Interviewer: Which surface of the target, the bacterial molybdopterin synthase sulfur carrier subunit, does this antibody Fv cover?

Target: MVTIHLFGMTKMLAGNQGTLSLSLHDGKRVKDLVSVIDAAYPKIGELLQKKKVLVSVNQEIAHEDLEVKDGDEIALLPPFAGGSEGC

Starting design: VH: QVQLQQSGPRLVRPSQTLSLTCAISGDSVSRTLVDWSWIRQSPSRGLEWLGRTFYFDSWRNDYAVSVKSRITVNPDTSRNQFTLQLNSVTPEDTALYYCARLPWGSSYKDGNFSAYWGQGTLVTVSS VL: QSALTQPASVSGSPGQSITISCTGTSSDPDLVIGGNWYQQHPDKAPKVLLYEVNKRPSGVSSRFSGSKSGNTASLTISGLQAEDQADYHCSSVTFKSNLVFGGGTKLTVL

Modelled complex:
């Protein structure tokens, strides 16, 4: 299980969830994570594939071959001016 | 301390290309998890985002639909700057033009939510 | 025309609270409504007041608060002060990551 933090439009596209918990069955690379996201949340997956939303791991940009470890802080980052969450 | 310094002409004739430069000090144009945007402001349209360049695995661009056919935003890593080119201008392109570094989500977690803006350049498109 | 509608002007007296609305007017279902607010004093670039609807950057007074309900984001300024006289812009992003702004609201402090 990996936990992914969502902001702005990615949070909105995930039903206003601030986090996702996903299982990676095989492979622990960022591209494997993106594939699982694309299957579950196709609109978020499209944004990730087109680099309209970026992946960070431990507050640094994460390219597709980066291995993700347990305890890593993973986030999907839209543009700063994007998205909203009402409480 | 990040500073953005704009340069370029203040008068452009209709049908010409508007070209502006934004020089960066205190940061690198290759900094990730930010974008380098151009935004303009006019009394009739208010603030209008035009486009951006940003680096991920390669240099990428996004442009506003209203200008997509006429705009280019380019990085210049050797001079640590980025540029705007807007082709085929009309008087409707008269505006105050800003360059800006805009953060993508994670940059605010570094304690830096600052959008950094250039000083603005008033460009008049007129005969 | 802007996909985000703001009132052209609002006014208030020192010490009062005022609210500025930002409403999505486009039929585009991909427009994400609200999220960011900018303050702009005369002859200055805009600066961020609020992001993610209601979050304040360091150094922004707690007198500025935000909310969202349906298609409308709101900026509330409590305890109005003379220096709050400025232009206020809402912004949003599309699902294609394009930034959009509202038309702006001029706040006058009487």
């Amino acid at each position: 299980m990996v936990t992914i933090h969502l902001f702005g439009m990615t949070k909105m596209l995930a039903g206003n969830q601030g986090t996702l918990s996903l299982s990676l069955h095989d492979g622990k690379r960022v591209k494997d994570l993106v594939s699982v996201i694309d299957a579950a949340y196709p609109k978020i997956g499209e944004l990730l594939q087109k680099k309209k939303v970026l992946v960070s791991v431990n507050q640094e940009i994460a390219h597709e071959d980066l291995e993700v470890k347990d305890g890593d802080e993973i986030a999907l980052l839209p543009p700063f001016a994007g998205g909203s969450e009402g409480c | 301390q990040v500073q953005l310094q704009q340069s370029g002409p203040r008068l452009v004739r209709p049908s010409q290309t508007l070209s502006l430069t934004c020089a960066i000090s205190g940061d690198s144009v290759s900094r990730t998890l930010v974008d380098w945007s151009w935004i303009r402001q006019s009394p009739s349209r208010g603030l209008e985002w035009l486009g951006r360049t940003f680096y991920f695995d390669s240099w990428r661009n996004d442009y506003a639909v209203s200008v997509k056919s006429r705009i280019t935003v380019n990085p210049d890593t050797s001079r640590n700057q980025f540029t705007l080119q807007l082709n085929s201008v009309t008087p409707e392109d008269t505006a105050l033009y800003y360059c800006a570094r805009l953060p993508w989500g994670s940059s605010y977690k570094d304690g830096n939510f600052s959008a950094y803006w250039g000083q603005g350049t008033l460009v008049t498109v007129s005969s | 025309q802007s996909a985000l509608t703001q009132p052209a002007s609002v006014s208030g007296s020192p010490g009062q609270s005022i609210t500025i609305s930002c409403t999505g007017t486009s039929s585009d279902p991909d427009l994400v409504i609200g999220g960011n607010w900018y303050q702009q004093h005369p002859d200055k670039a805009p600066k961020v007041l609020l992001y993610e609807v209601n979050k304040r950057p360091s150094g922004v007074s707690s007198r500025f608060s935000g909310s969202k309900s349906g298609n409308t984001a709101s900026l509330t300024i409590s305890g109005l002060q003379a220096e709050d006289q400025a232009d206020y812009h809402c912004s949003s992003v599309t699902f294609k990551s394009n930034l959009v702004f509202g038309g702006g609201t001029k706040l006058t402090v009487l």

Designer: It covers a largely hydrophobic patch including F7, M9, L54, I61 and L77 through A81, bordered by K51 and K52. Antibody residues carry HC or LC for heavy or light chain, unprefixed residues are the target's, and numbering is sequential along each chain. All structures and binding changes here are predictions, not measurements.

Interviewer: What does the first trial, HC K109N/LC S97G, do?

Designer: It is predicted to diminish binding greatly. HC K109 originally forms a salt bridge with E73, while LC S97 hydrogen-bonds to the K52 backbone and touches P79. The variant has no reliable pose, and neither replacement can be blamed alone.

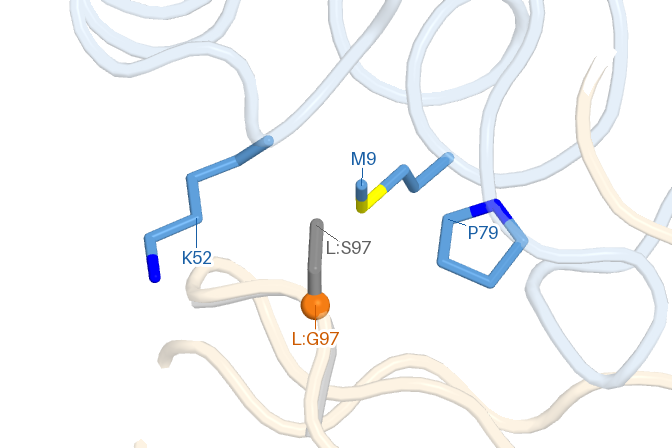
LC S97G overlaid on the earlier pose near M9, K52 and P79, with the old side chain gray, the new orange and target residues blue. Only one of the repeated predictions is pictured each time, with dashes for its possible hydrogen bonds; the text counts only contacts that most of the models share.

Interviewer: And HC P103L, in CDR-H3?

Designer: Predicted binding is essentially unchanged, so the starting design stays. Either residue hydrogen-bonds to F80 backbone to backbone, which may explain the tolerance.

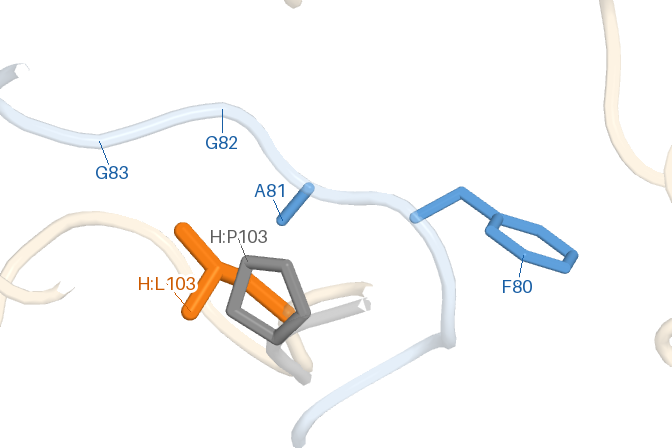
HC P103L beside F80, A81, G82 and G83.

Interviewer: What about HC G105M/LC Y51I?

Designer: The pair is predicted to diminish binding. Beforehand, HC G105 makes a backbone hydrogen bond with P78 and LC Y51 rests against F80; afterwards, the pose is uncertain. Methionine may crowd a close backbone approach, but the two effects aren't separated.

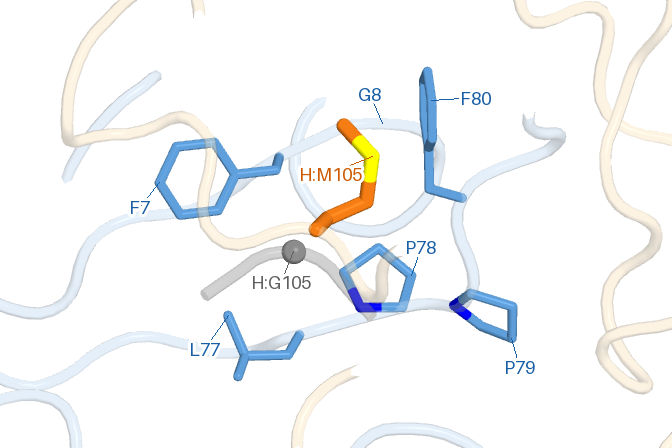
HC G105M near F7, G8 and L77 through F80.

Interviewer: How does LC K96D, in CDR-L3, fare?

Designer: It is predicted to boost binding and becomes the best design so far. Both side chains only graze K52, but a negative charge plausibly suits that lysine's neighborhood better. Elsewhere, HC L102 meets F80 as LC Y51 leaves it, and CDR-H3 gains contacts with S84 and G86.

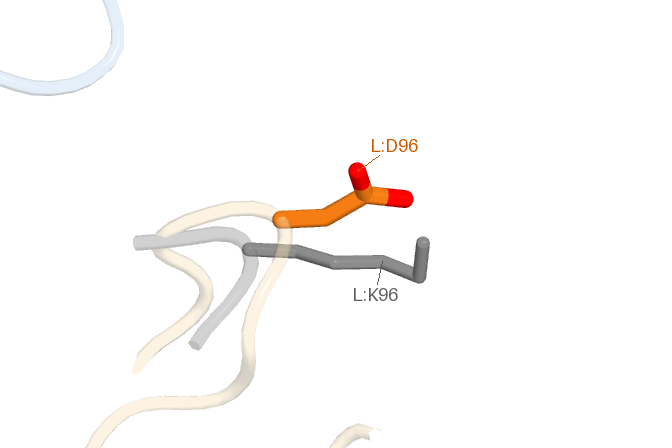
LC K96D, with no target residue close enough to draw.

Interviewer: Building on that, what does HC W104A do?

Designer: It should diminish binding sharply, according to the prediction. This CDR-H3 tryptophan lies against K52, L54, P78 and P79. Alanine presumably cannot fill that space, and no dependable pose emerges.

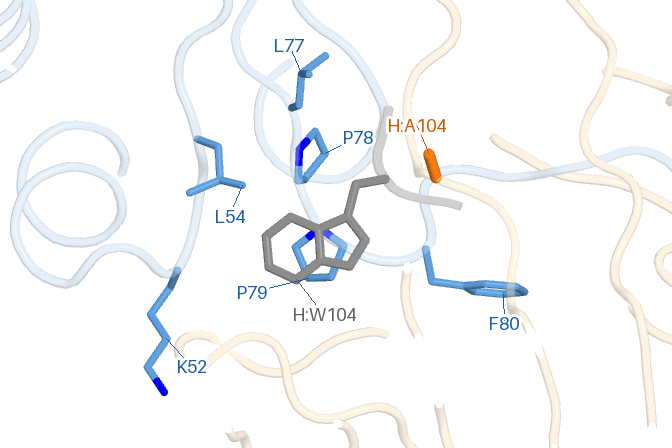
HC W104A overlaid on the earlier pose, near K52, L54, P78 and P79.

Interviewer: And LC S97W?

Designer: That is also predicted to diminish binding greatly. The small CDR-L3 serine tucks against K52 and P79, bonding to the K52 backbone. Tryptophan is probably too bulky, though the variant cannot be placed with confidence.

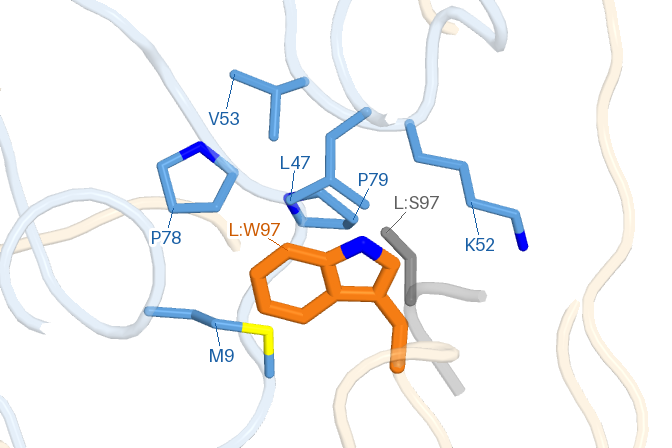
LC S97W among M9, L47, K52, V53 and P79.

Interviewer: What happens with LC E52V, in CDR-L2?

Designer: Binding is predicted to diminish. Glutamate hydrogen-bonds to the G8 backbone and forms a salt bridge with K11. Valine can do neither, and touches E85 instead in a shifted pose.

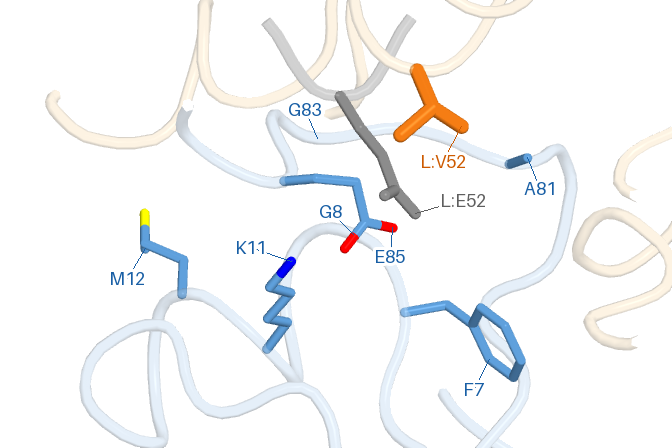
LC E52V near F7, G8, K11 and E85.

Interviewer: What about HC K109R?

Designer: It leaves predicted binding about level and isn't kept. In the best design so far, this CDR-H3 lysine leans on Q59; arginine retains the charge but hardly reaches it. A salt bridge appears between LC D30 and K43, while LC V32 loses M9 and M12.

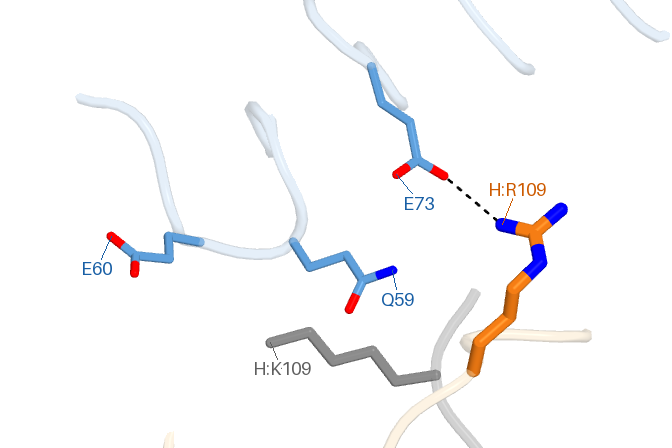
HC K109R beside Q59, E60 and E73.

Interviewer: And the trial of HC S106M/LC E52H?

Designer: Together they are predicted to diminish binding. HC S106 touches F7, whereas methionine finds no stable partner. Histidine gives up the bonds to G8 and K11, and the pose shifts. That echoes the valine result, although either replacement could contribute.

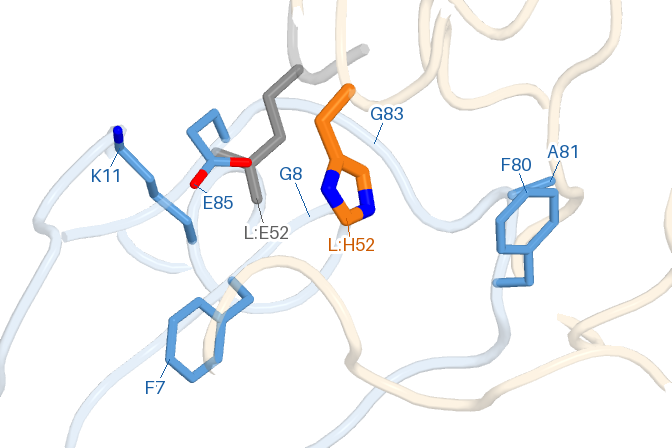
LC E52H near G8, K11 and F80.

Interviewer: How about HC D57N, in CDR-H2?

Designer: No appreciable change in binding is predicted, so aspartate stays. Asparagine sits more closely against H63, but HC F56 loses that contact and HC R60 nears the like-charged K51, perhaps cancelling any benefit.

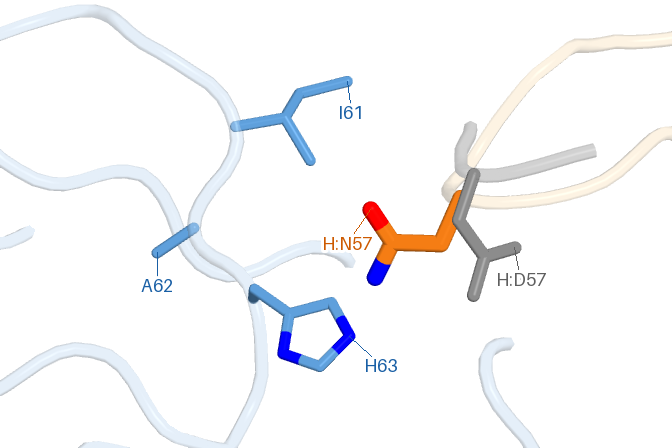
HC D57N beside I61, A62 and H63.

Interviewer: What does HC D57E/LC G34L do?

Designer: It is predicted to boost binding greatly, giving the best design so far. The longer glutamate hydrogen-bonds to H63, which aspartate only brushes. In CDR-L1, glycine scarcely reaches M12, while leucine settles against G8 and M9, plausibly burying hydrophobic surface. LC N36 also gains a hydrogen bond to the F80 backbone. Neither replacement can take sole credit.

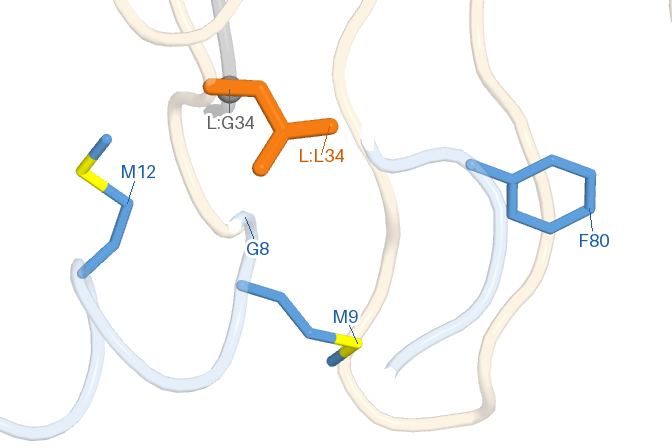
LC G34L near G8, M9, M12 and F80.

Interviewer: From there, what about LC L34W?

Designer: Tryptophan is predicted to diminish binding. It keeps G8 but trades M9 for F80, and LC N36 loses its bond to F80. Leucine seems the better fit and is retained.

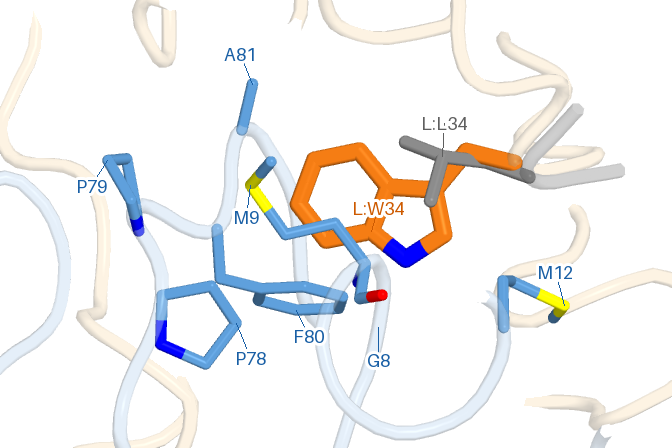
LC L34W among G8, M9, M12 and F80.

Interviewer: And HC F56D?

Designer: Predicted binding diminishes. The CDR-H2 phenylalanine spans K51, L54, I61 and H63, while aspartate keeps only L54. A short, charged group probably covers this partly hydrophobic patch poorly.

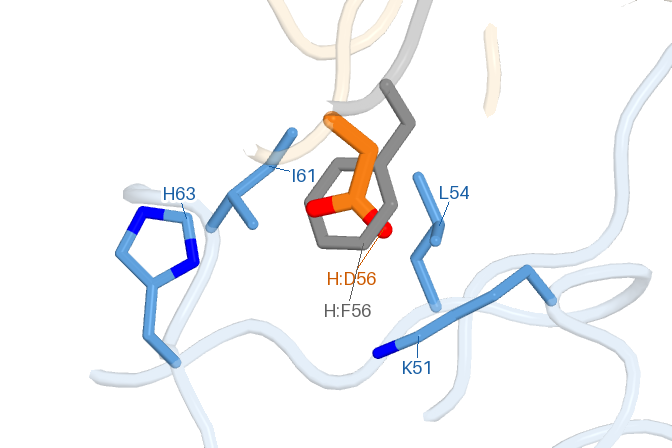
HC F56D beside K51, L54, I61 and H63.

Interviewer: How does HC S114K fare?

Designer: It is predicted to boost binding and is carried forward. The CDR-H3 serine merely skims S84, E85 and G86, whereas lysine lies against G86, and neighboring HC F113 gains A81. Positive charge may suit the nearby E85, though no salt bridge appears.

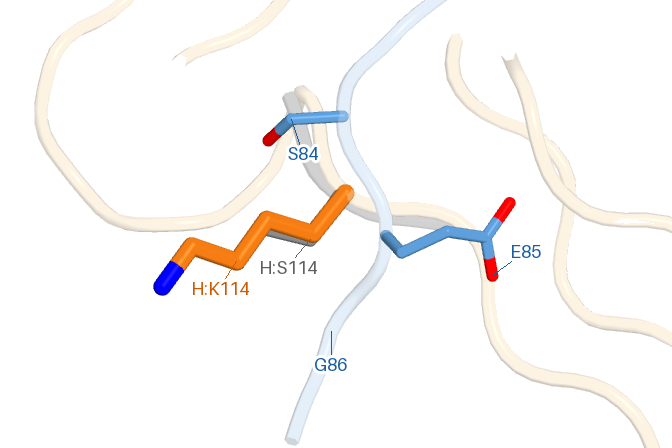
HC S114K near S84, E85 and G86.

Interviewer: What about HC W104D?

Designer: This replacement is predicted to diminish binding severely. Tryptophan covers K52, V53, L54, P78 and P79. Aspartate forms a salt bridge with K52 and touches F80, but in a different pose. As with alanine, losing the broad ring seems costly.

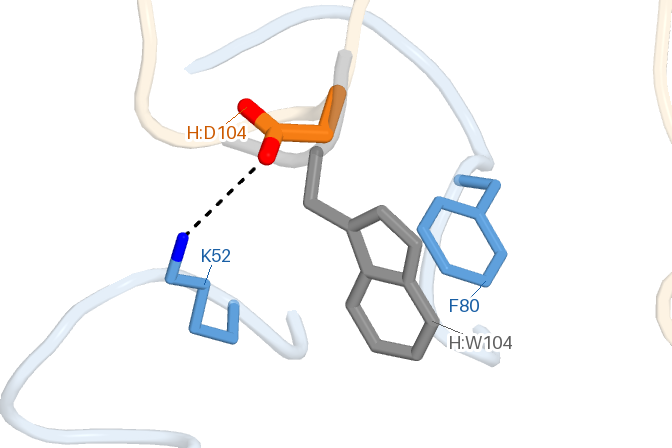
HC W104D near K52 and F80, with the earlier binder overlaid on the variant's pose.

Interviewer: Which design is best overall?

Designer: The one carrying HC D57E/HC S114K/LC G34L/LC K96D, a combination predicted to boost binding greatly over the start, with a confidently modelled interface.

Final design: VH: QVQLQQSGPRLVRPSQTLSLTCAISGDSVSRTLVDWSWIRQSPSRGLEWLGRTFYFESWRNDYAVSVKSRITVNPDTSRNQFTLQLNSVTPEDTALYYCARLPWGSSYKDGNFKAYWGQGTLVTVSS VL: QSALTQPASVSGSPGQSITISCTGTSSDPDLVILGNWYQQHPDKAPKVLLYEVNKRPSGVSSRFSGSKSGNTASLTISGLQAEDQADYHCSSVTFDSNLVFGGGTKLTVL

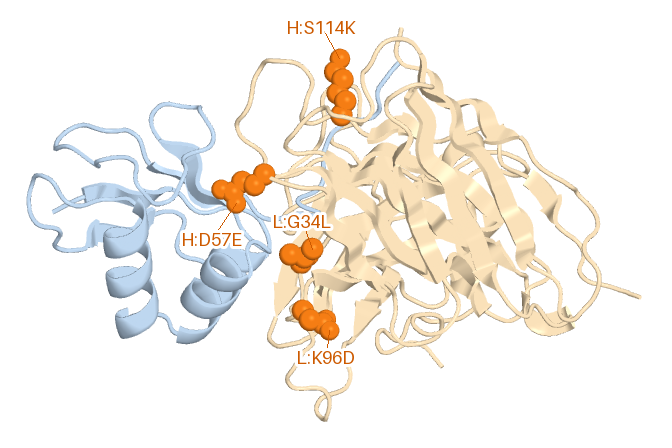
The final complex, target pale blue and binder pale orange, with side chains that differ from the start as orange spheres.

Interviewer: So what does this target want from a binder?

Designer: The predictions favor aromatic side chains at HC 104 and HC 56, covering the surface around L54, I61 and P79, and glutamate at LC 52 to engage G8 and K11. They favor leucine over tryptophan at LC 34, against M9. Its companion replacement is glutamate at HC 57, whose H63 contact does not persist in the final model. At the edges, they prefer aspartate at LC 96 near K52 and lysine at HC 114 along the target's tail.

They also support keeping HC 105 and LC 97 small where they approach the target's backbone, although HC 105 is changed only in a pair. They argue against shrinking the two aromatics, removing the acid at LC 52, or putting tryptophan at LC 97.